Researcher: How does a binder grip a surface that mixes greasy side chains with acids and amides? Covering the nonpolar parts means displacing water, and any polar group buried along the way needs a new partner. That is the problem at this site on a histone deacetylase domain-containing protein from the Microgenomates group. The binder is a nanobody, and numbering runs sequentially along each chain, without an antibody scheme.

The target sequence is: MERSSNKNIKVGYFYVGKDVQHECREFSHPESAKRLSLIEKQINNNEHLSDLVFIPQSEVIEGCVELAHDLKYIDKIKSVSKRIRNKNWYLDRGDTYIDKGTFEAAYLAASTACAAIQYVTENKLNHAFCAIRPPGHHASSKEFGGFCIFNNVAIASKFFLNLCPDKKVLIIDWDTHFGNGTFSIVKKLDSIYFFDISTMRLAFFEDQSGMLDRYEQRSR

The starting nanobody is: EVQLVESGGGLVQPGGSLRLSCAASGSIRRIILMAWYRQAPGKGRELVAGIFGRRFINYADSVKGRFTISRDNAKNTLYLQMNSLRPEDTAVYYCAFLAYLDGNDYPSRYWGQGTLVTVSS

In silico complex, binder last:
Amino acid sequence: MERSSNKNIKVGYFYVGKDVQHECREFSHPESAKRLSLIEKQINNNEHLSDLVFIPQSEVIEGCVELAHDLKYIDKIKSVSKRIRNKNWYLDRGDTYIDKGTFEAAYLAASTACAAIQYVTENKLNHAFCAIRPPGHHASSKEFGGFCIFNNVAIASKFFLNLCPDKKVLIIDWDTHFGNGTFSIVKKLDSIYFFDISTMRLAFFEDQSGMLDRYEQRSR
Amino acid sequence: EVQLVESGGGLVQPGGSLRLSCAASGSIRRIILMAWYRQAPGKGRELVAGIFGRRFINYADSVKGRFTISRDNAKNTLYLQMNSLRPEDTAVYYCAFLAYLDGNDYPSRYWGQGTLVTVSS
Repeated sequence: MERSSNKNIKVGYFYVGKDVQHECREFSHPESAKRLSLIEKQINNNEHLSDLVFIPQSEVIEGCVELAHDLKYIDKIKSVSKRIRNKNWYLDRGDTYIDKGTFEAAYLAASTACAAIQYVTENKLNHAFCAIRPPGHHASSKEFGGFCIFNNVAIASKFFLNLCPDKKVLIIDWDTHFGNGTFSIVKKLDSIYFFDISTMRLAFFEDQSGMLDRYEQRSR
Repeated sequence: EVQLVESGGGLVQPGGSLRLSCAASGSIRRIILMAWYRQAPGKGRELVAGIFGRRFINYADSVKGRFTISRDNAKNTLYLQMNSLRPEDTAVYYCAFLAYLDGNDYPSRYWGQGTLVTVSS
């Protein structure tokens, strides 16, 4: 990435430029489209952010989700999403809902993260912000969970390494919950460092043992 | 088993052109990425151009407008047309496929042996 002067710093706001149905229709769910609407409202009301470059992603980047997920898992999500009619399905004890547009929404979210990587690596932007859903950090190569379908940041990181194979990636995850999905995908990759700031209370013994081992493996 | 064979490298004067080919053999079920990388002496390997899926193409900034990546229909052959060559383009060029083989649920990366391109006055 080329350094730029302060006058020429360009920041992209990336979003899905296509209406896709991924909603919990049966009850109020914390992972909802309202989250993106609130972010968009705050951005539009802030005079200091008027210089953002707004970039829609309306097409999937074919192959990107395969960078981090098994083909059987991808096909499962696609198949389940296509069978949805009038009610959401819940594939994990009620936390993660699936809607008829979920496969496309999750694929576009991952593709939007990859498009952001492409813009930065081509020196069209210095920084990129992705306002995307569903989220990703609990999704492993084979499993959904915690509102997550495809692991957007792991996909984007691997997409970057295909563009820049001799570079390295640092992932910083400061969500309250441990990014177990992200860790499971990237833990064996020497080119990706994973740093997670989360509450210790929920999984201290299990996560601490795995976290310490995993952090030491990645920091090299 | 998959084998990638590059051809078309050689010595060329600045401003000249070369066309690289990469033919894949073996039982490839599905290709995710087809790409050209290069490595100059003492430098790291960098992407030159790649095709994700059928039509998502990336070029390195240094080759944009001079190089064109393309593929042959159904033959699993990748091409790189290199025009207006510069001494800085001197490198070993490698093709790479990220692809599924039969029976696997995860993709593997395959590399060719490389072909040398020398641009010298």

Modeller: All the structures and binding outcomes here are computer predictions, not measurements. The site spans helical target residues, including Glu66, Leu67, Leu71, Gln118, Phe159, Asn162 and Leu163, and neighbouring loops. Each mutant carries one substitution in the nanobody and is compared with the running best, initially the starting design.

Researcher: Take R30N in CDR1, where the binder's Arg30 only grazes the target's Glu66 and Leu71. What happens?

Modeller: It comes out behind in the prediction and is dropped. The mutant has no reliable docked position, so there are no new contacts to read. Losing a positive charge near Glu66 may matter more than the light contact suggests.

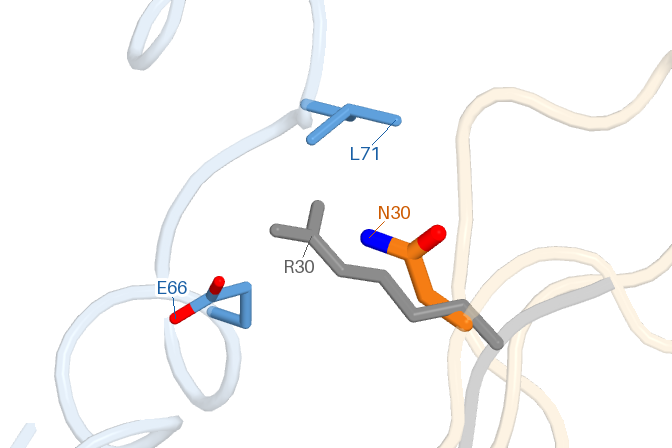
R30N beside the target's Glu66 and Leu71, with the old side chain in gray, the new one in orange and target residues in blue. In every panel, a dashed line is a polar contact in that particular model; the text goes by what most predictions agree on, which may be fewer bonds.

Researcher: In CDR2, Phe52 rests against the target's Leu67, Phe159 and Asn162. How does F52I fare?

Modeller: Predicted affinity is lower, so Phe52 stays. No convincing binding arrangement emerges. Isoleucine is hydrophobic too, but it is shorter and branched, and probably cannot cover this patch as a flat ring does.

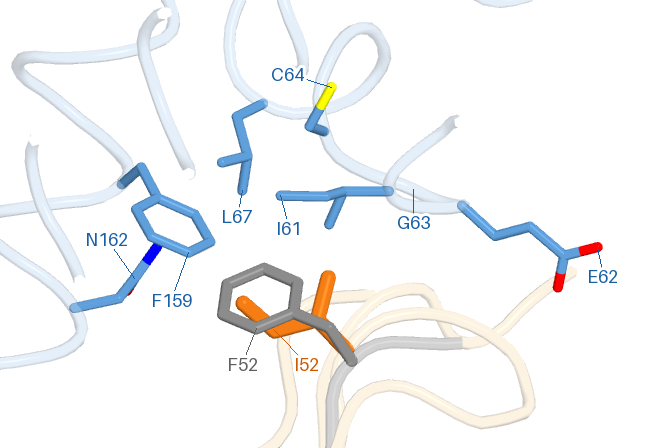
F52I with nearby target residues, including Leu67, Phe159 and Asn162.

Researcher: What about L98Y? Leu98 in CDR3 makes only faint contact with the target's Leu67.

Modeller: That substitution is predicted to destabilize the complex and is discarded. The mutant's placement is uncertain. There may be too little room for tyrosine, although the original contact alone doesn't explain the loss.

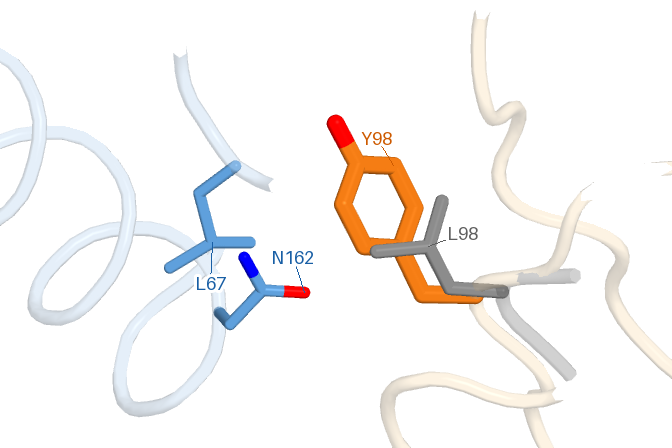
L98Y near the target's Leu67 and Asn162.

Researcher: Also in CDR3, Pro107 just brushes the target's Glu66. What does P107V do?

Modeller: It comes out ahead in the prediction and becomes the running best. Val107 still hardly touches Glu66. Elsewhere, the binder's Tyr100 gains a hydrogen bond to the backbone of the target's His69, while the binder's Asp61 loses one to the target's Asn123. Proline restricts the backbone, so replacing it may let CDR3 settle more favorably.

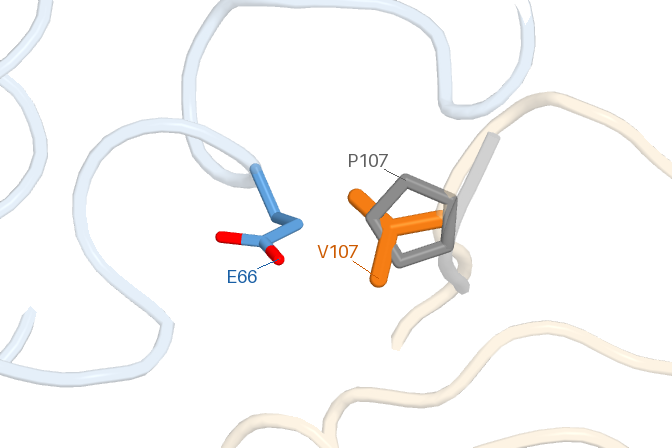
P107V next to the target's Glu66.

Researcher: Besides that backbone hydrogen bond to His69, Tyr100 lies against the target's Glu66 and Leu71. How about Y100W?

Modeller: Predicted affinity is much lower, and Tyr100 is retained. The mutant finds no dependable position on the target. Tryptophan is bulkier and lacks the hydroxyl, so it likely cannot reproduce tyrosine's combination of fit and hydrogen bonding.

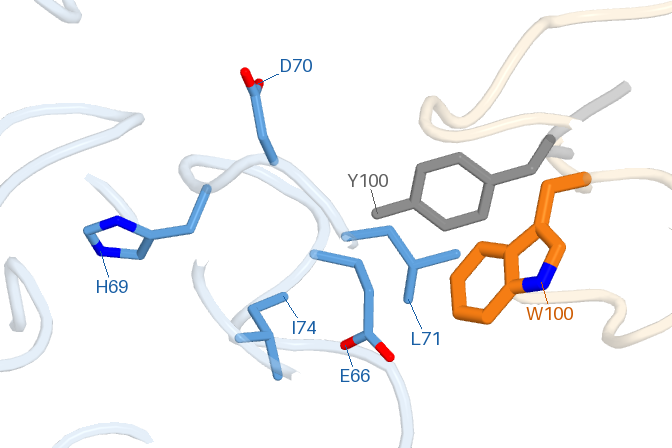
Y100W among the target's Glu66, His69, Asp70, Leu71 and Ile74.

Researcher: Leu33 in CDR1 sits against the target's Asn162. Does L33M change anything?

Modeller: The prediction is essentially level, so Leu33 stays. Methionine makes the same contact with Asn162, and a salt bridge appears between the binder's Arg55 and the target's Glu59 with no net benefit. One aliphatic side chain seems to serve about as well as the other.

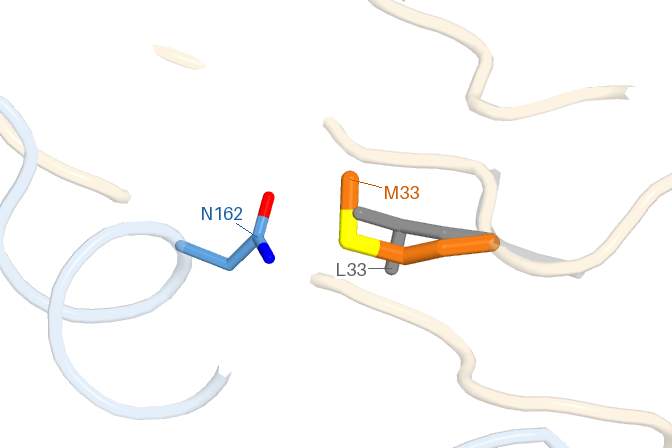
L33M beside the target's Asn162.

Researcher: Asn58 in CDR2 hydrogen bonds to the target's Gln118 and leans on its Leu163. What is the result of N58G?

Modeller: The mutant falls far behind in the prediction and is set aside. It yields no trustworthy bound structure. Glycine removes the side chain and loosens the backbone, so lost coverage of Leu163 or a less ordered CDR2 could be responsible. This mutant cannot tell us whether the hydrogen bond itself matters.

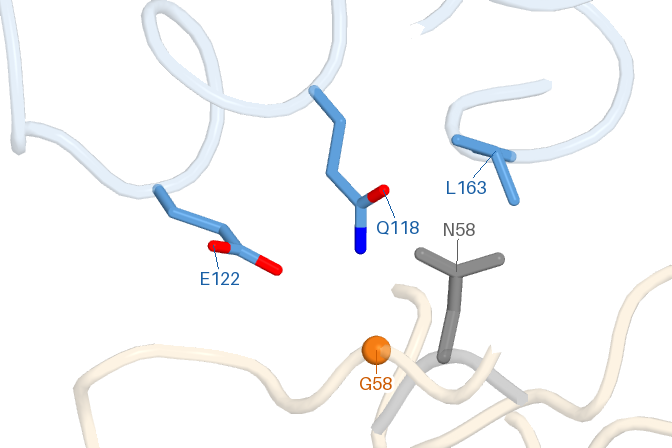
N58G with the target's Gln118, Glu122 and Leu163.

Researcher: And R55Y? In the running best, Arg55 of CDR2 has only marginal contact with the target's Glu59.

Modeller: Predicted affinity is about the same, and the substitution is not kept. Tyr55 makes no consistent contact with the target, which suggests that this position contributes little.

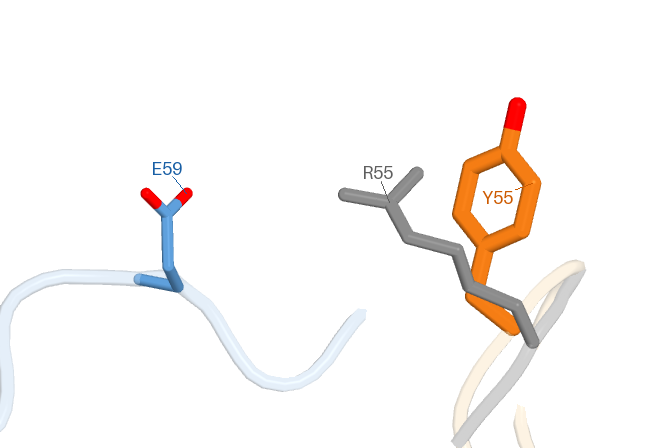
R55Y near the target's Glu59.

Researcher: Back at Phe52, with its ring against the target's Leu67, Phe159 and Asn162, what does F52Y give?

Modeller: It is predicted to stabilize the complex, and it joins P107V in the running best. Tyr52 keeps the packing against Leu67 and Phe159 and now hydrogen bonds to Asn162. Taken with the isoleucine result, this suggests that the patch favors an aromatic ring, with a hydroxyl adding a partner for the neighbouring amide.

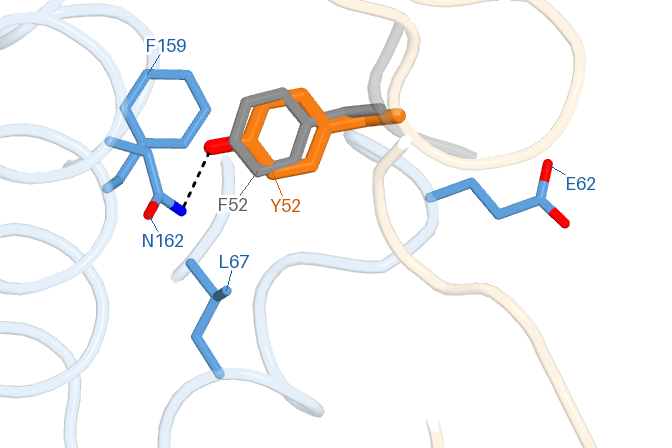
F52Y among the target's Glu62, Leu67, Phe159 and Asn162.

Researcher: What about L33Y, replacing the leucine that contacts the target's Asn162?

Modeller: Predicted affinity is much higher, and this mutant takes over as the running best. Tyr33 still lies against Asn162. The binder's Tyr52 now also reaches the target's Ile61, while the binder's Ile32 loses contact with the target's Gly63. A broad, rigid ring may fill the space better than leucine or methionine and help position Tyr52, but these modest shifts don't fully explain so large a gain.

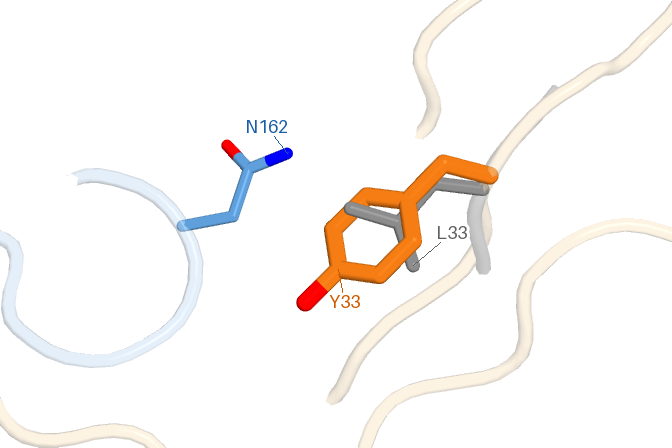
L33Y against the target's Asn162.

Researcher: Tyr106 in CDR3 skims the target's Asp70. How does Y106Q compare?

Modeller: It comes out neither ahead nor behind in the prediction, so Tyr106 remains. Glutamine touches Asp70 just as lightly, and the ring appears to add little here.

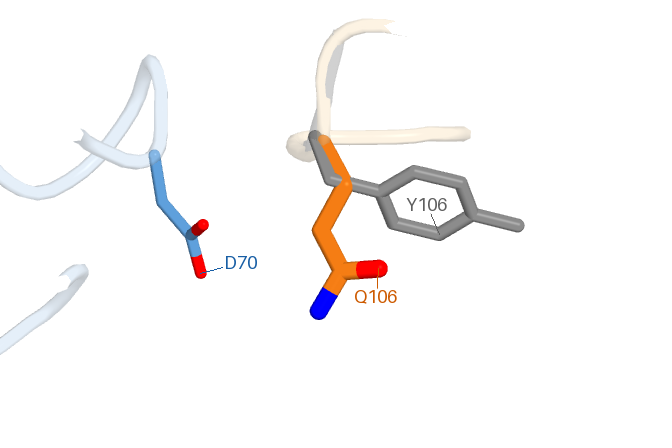
Y106Q beside the target's Asp70.

Researcher: Arg54 in CDR2 forms a salt bridge with the target's Glu62. What happens with R54S?

Modeller: Predicted affinity hardly moves, and the running best keeps Arg54. Serine loses the salt bridge and scarcely reaches Glu62. Charged groups give up favorable interactions with water when they pair, which may leave this bridge with little net value.

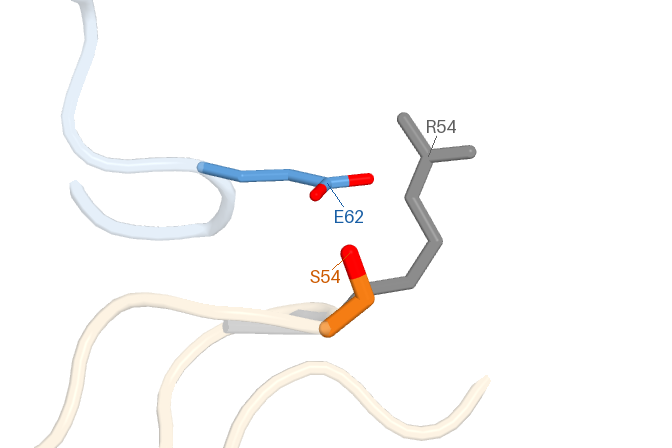
R54S near the target's Glu62.

Researcher: In CDR1, Ile32 rests on the target's Glu66. What about I32V?

Modeller: The modelled complex is about as stable as before, so the substitution is not carried forward. Val32 contacts both Gly63 and Glu66 on the target. Either branched side chain seems to fit, with isoleucine's extra carbon making little difference.

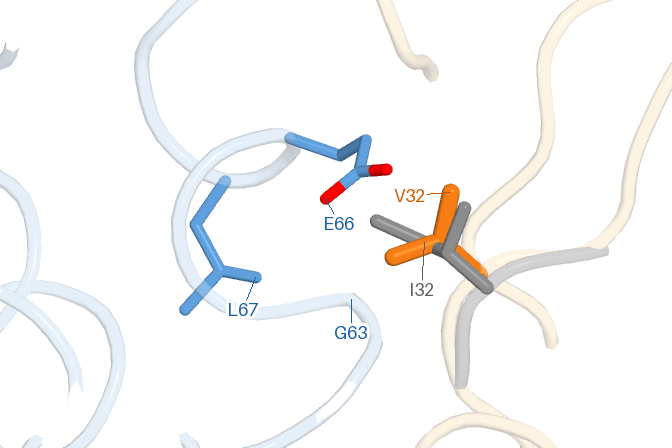
I32V with the target's Gly63, Glu66 and Leu67.

Researcher: Phe56 in CDR2 covers the target's Ile61, Gln118 and Phe159. How does F56H do?

Modeller: The prediction is roughly a tie, and Phe56 stays. His56 keeps the Ile61 contact, loses Phe159 and hydrogen bonds to Gln118. The binder's Asn58 also regains its hydrogen bond to Gln118, which the running best lacks. The polar gains plausibly offset the lost nonpolar packing.

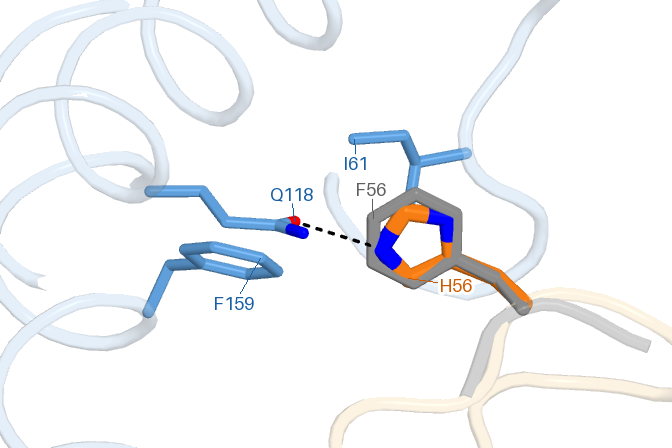
F56H among the target's Ile61, Gln118 and Phe159.

Researcher: So Asn58 in the running best simply sits against the target's Leu163. What does N58L do?

Modeller: There is no appreciable change in predicted affinity, and Asn58 is retained. Leu58 contacts the target's Gln118 and Leu163, while the binder's Phe56 loses its contact with Gln118. Since leucine is tolerated and glycine is not, having a side chain of about this size seems more important than having an amide, though the two were compared on different backgrounds.

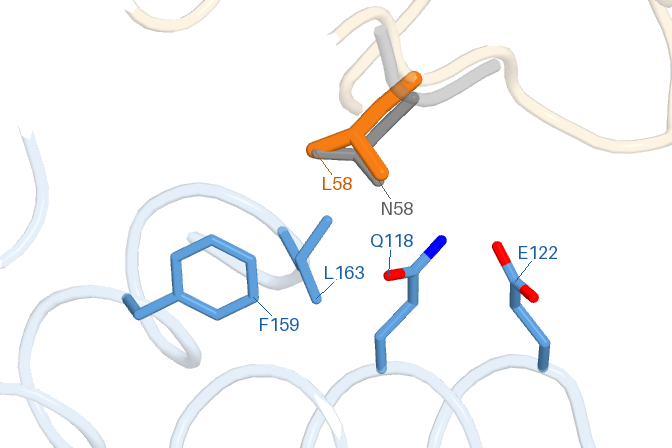
N58L with the target's Gln118, Glu122, Phe159 and Leu163.

Researcher: Consider Y100Q. Tyr100 still packs against the target's Glu66 and Leu71 and hydrogen bonds to the His69 backbone.

Modeller: This is predicted to destabilize the complex greatly, and it is dropped. Gln100 holds on to Leu71 alone, and the binder's Arg29 loses its own contact with that residue. The binder's Ile32 regains Gly63 and its Asn58 bonds to Gln118, without making up the deficit. With both tryptophan and glutamine far behind, the site seems to need tyrosine's particular shape and hydroxyl placement.

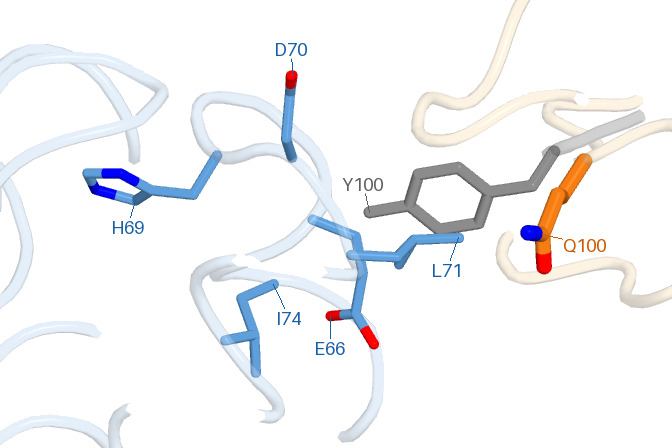
Y100Q among the target's Glu66, His69, Asp70, Leu71 and Ile74.

Researcher: Which design is best overall?

Modeller: The one carrying P107V, F52Y and L33Y. Its predicted affinity is far higher than that of the starting design, and its interface is modelled with confidence.

Its sequence is: EVQLVESGGGLVQPGGSLRLSCAASGSIRRIIYMAWYRQAPGKGRELVAGIYGRRFINYADSVKGRFTISRDNAKNTLYLQMNSLRPEDTAVYYCAFLAYLDGNDYVSRYWGQGTLVTVSS

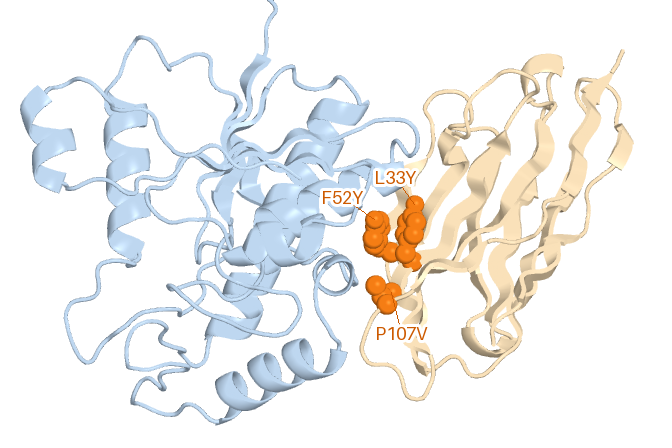
The whole final complex, with the target in pale blue, the binder in pale orange and the side chains that differ from the start as orange spheres.

Researcher: What does this target want from a binder?

Modeller: The predictions favor tyrosine at three binder positions. Tyr52 covers the target's Ile61, Leu67 and Phe159 while hydrogen bonding to Asn162. Tyr33 lies against that same asparagine. Tyr100 spans Glu66 and Leu71 and bonds to the His69 backbone. They also favor valine over proline at 107, a medium-sized side chain at 58, and Arg30, which forms a salt bridge with Glu66 in the final model.

The binder's framework contributes contacts too, with Tyr37 at the target's Asn162 and Pro165, Arg45 at Asp166 and Leu47 at Leu163. In CDR3, Asp105 meets the stretch from Asp70 to Lys72, and Arg109 bonds to Asn162. None of these is varied, so their importance is untested. Binder positions 32, 54, 55, 56 and 106 each tolerate the one alternative examined.

The predictions argue most strongly against replacing Tyr100 with tryptophan or glutamine and against stripping position 58 to glycine. They also disfavor isoleucine at 52, tyrosine at 98 and asparagine at 30. Added bulk or an extra salt bridge is not enough by itself: what they favor is a ring that fits the local surface, ideally with its hydroxyl placed beside a polar partner.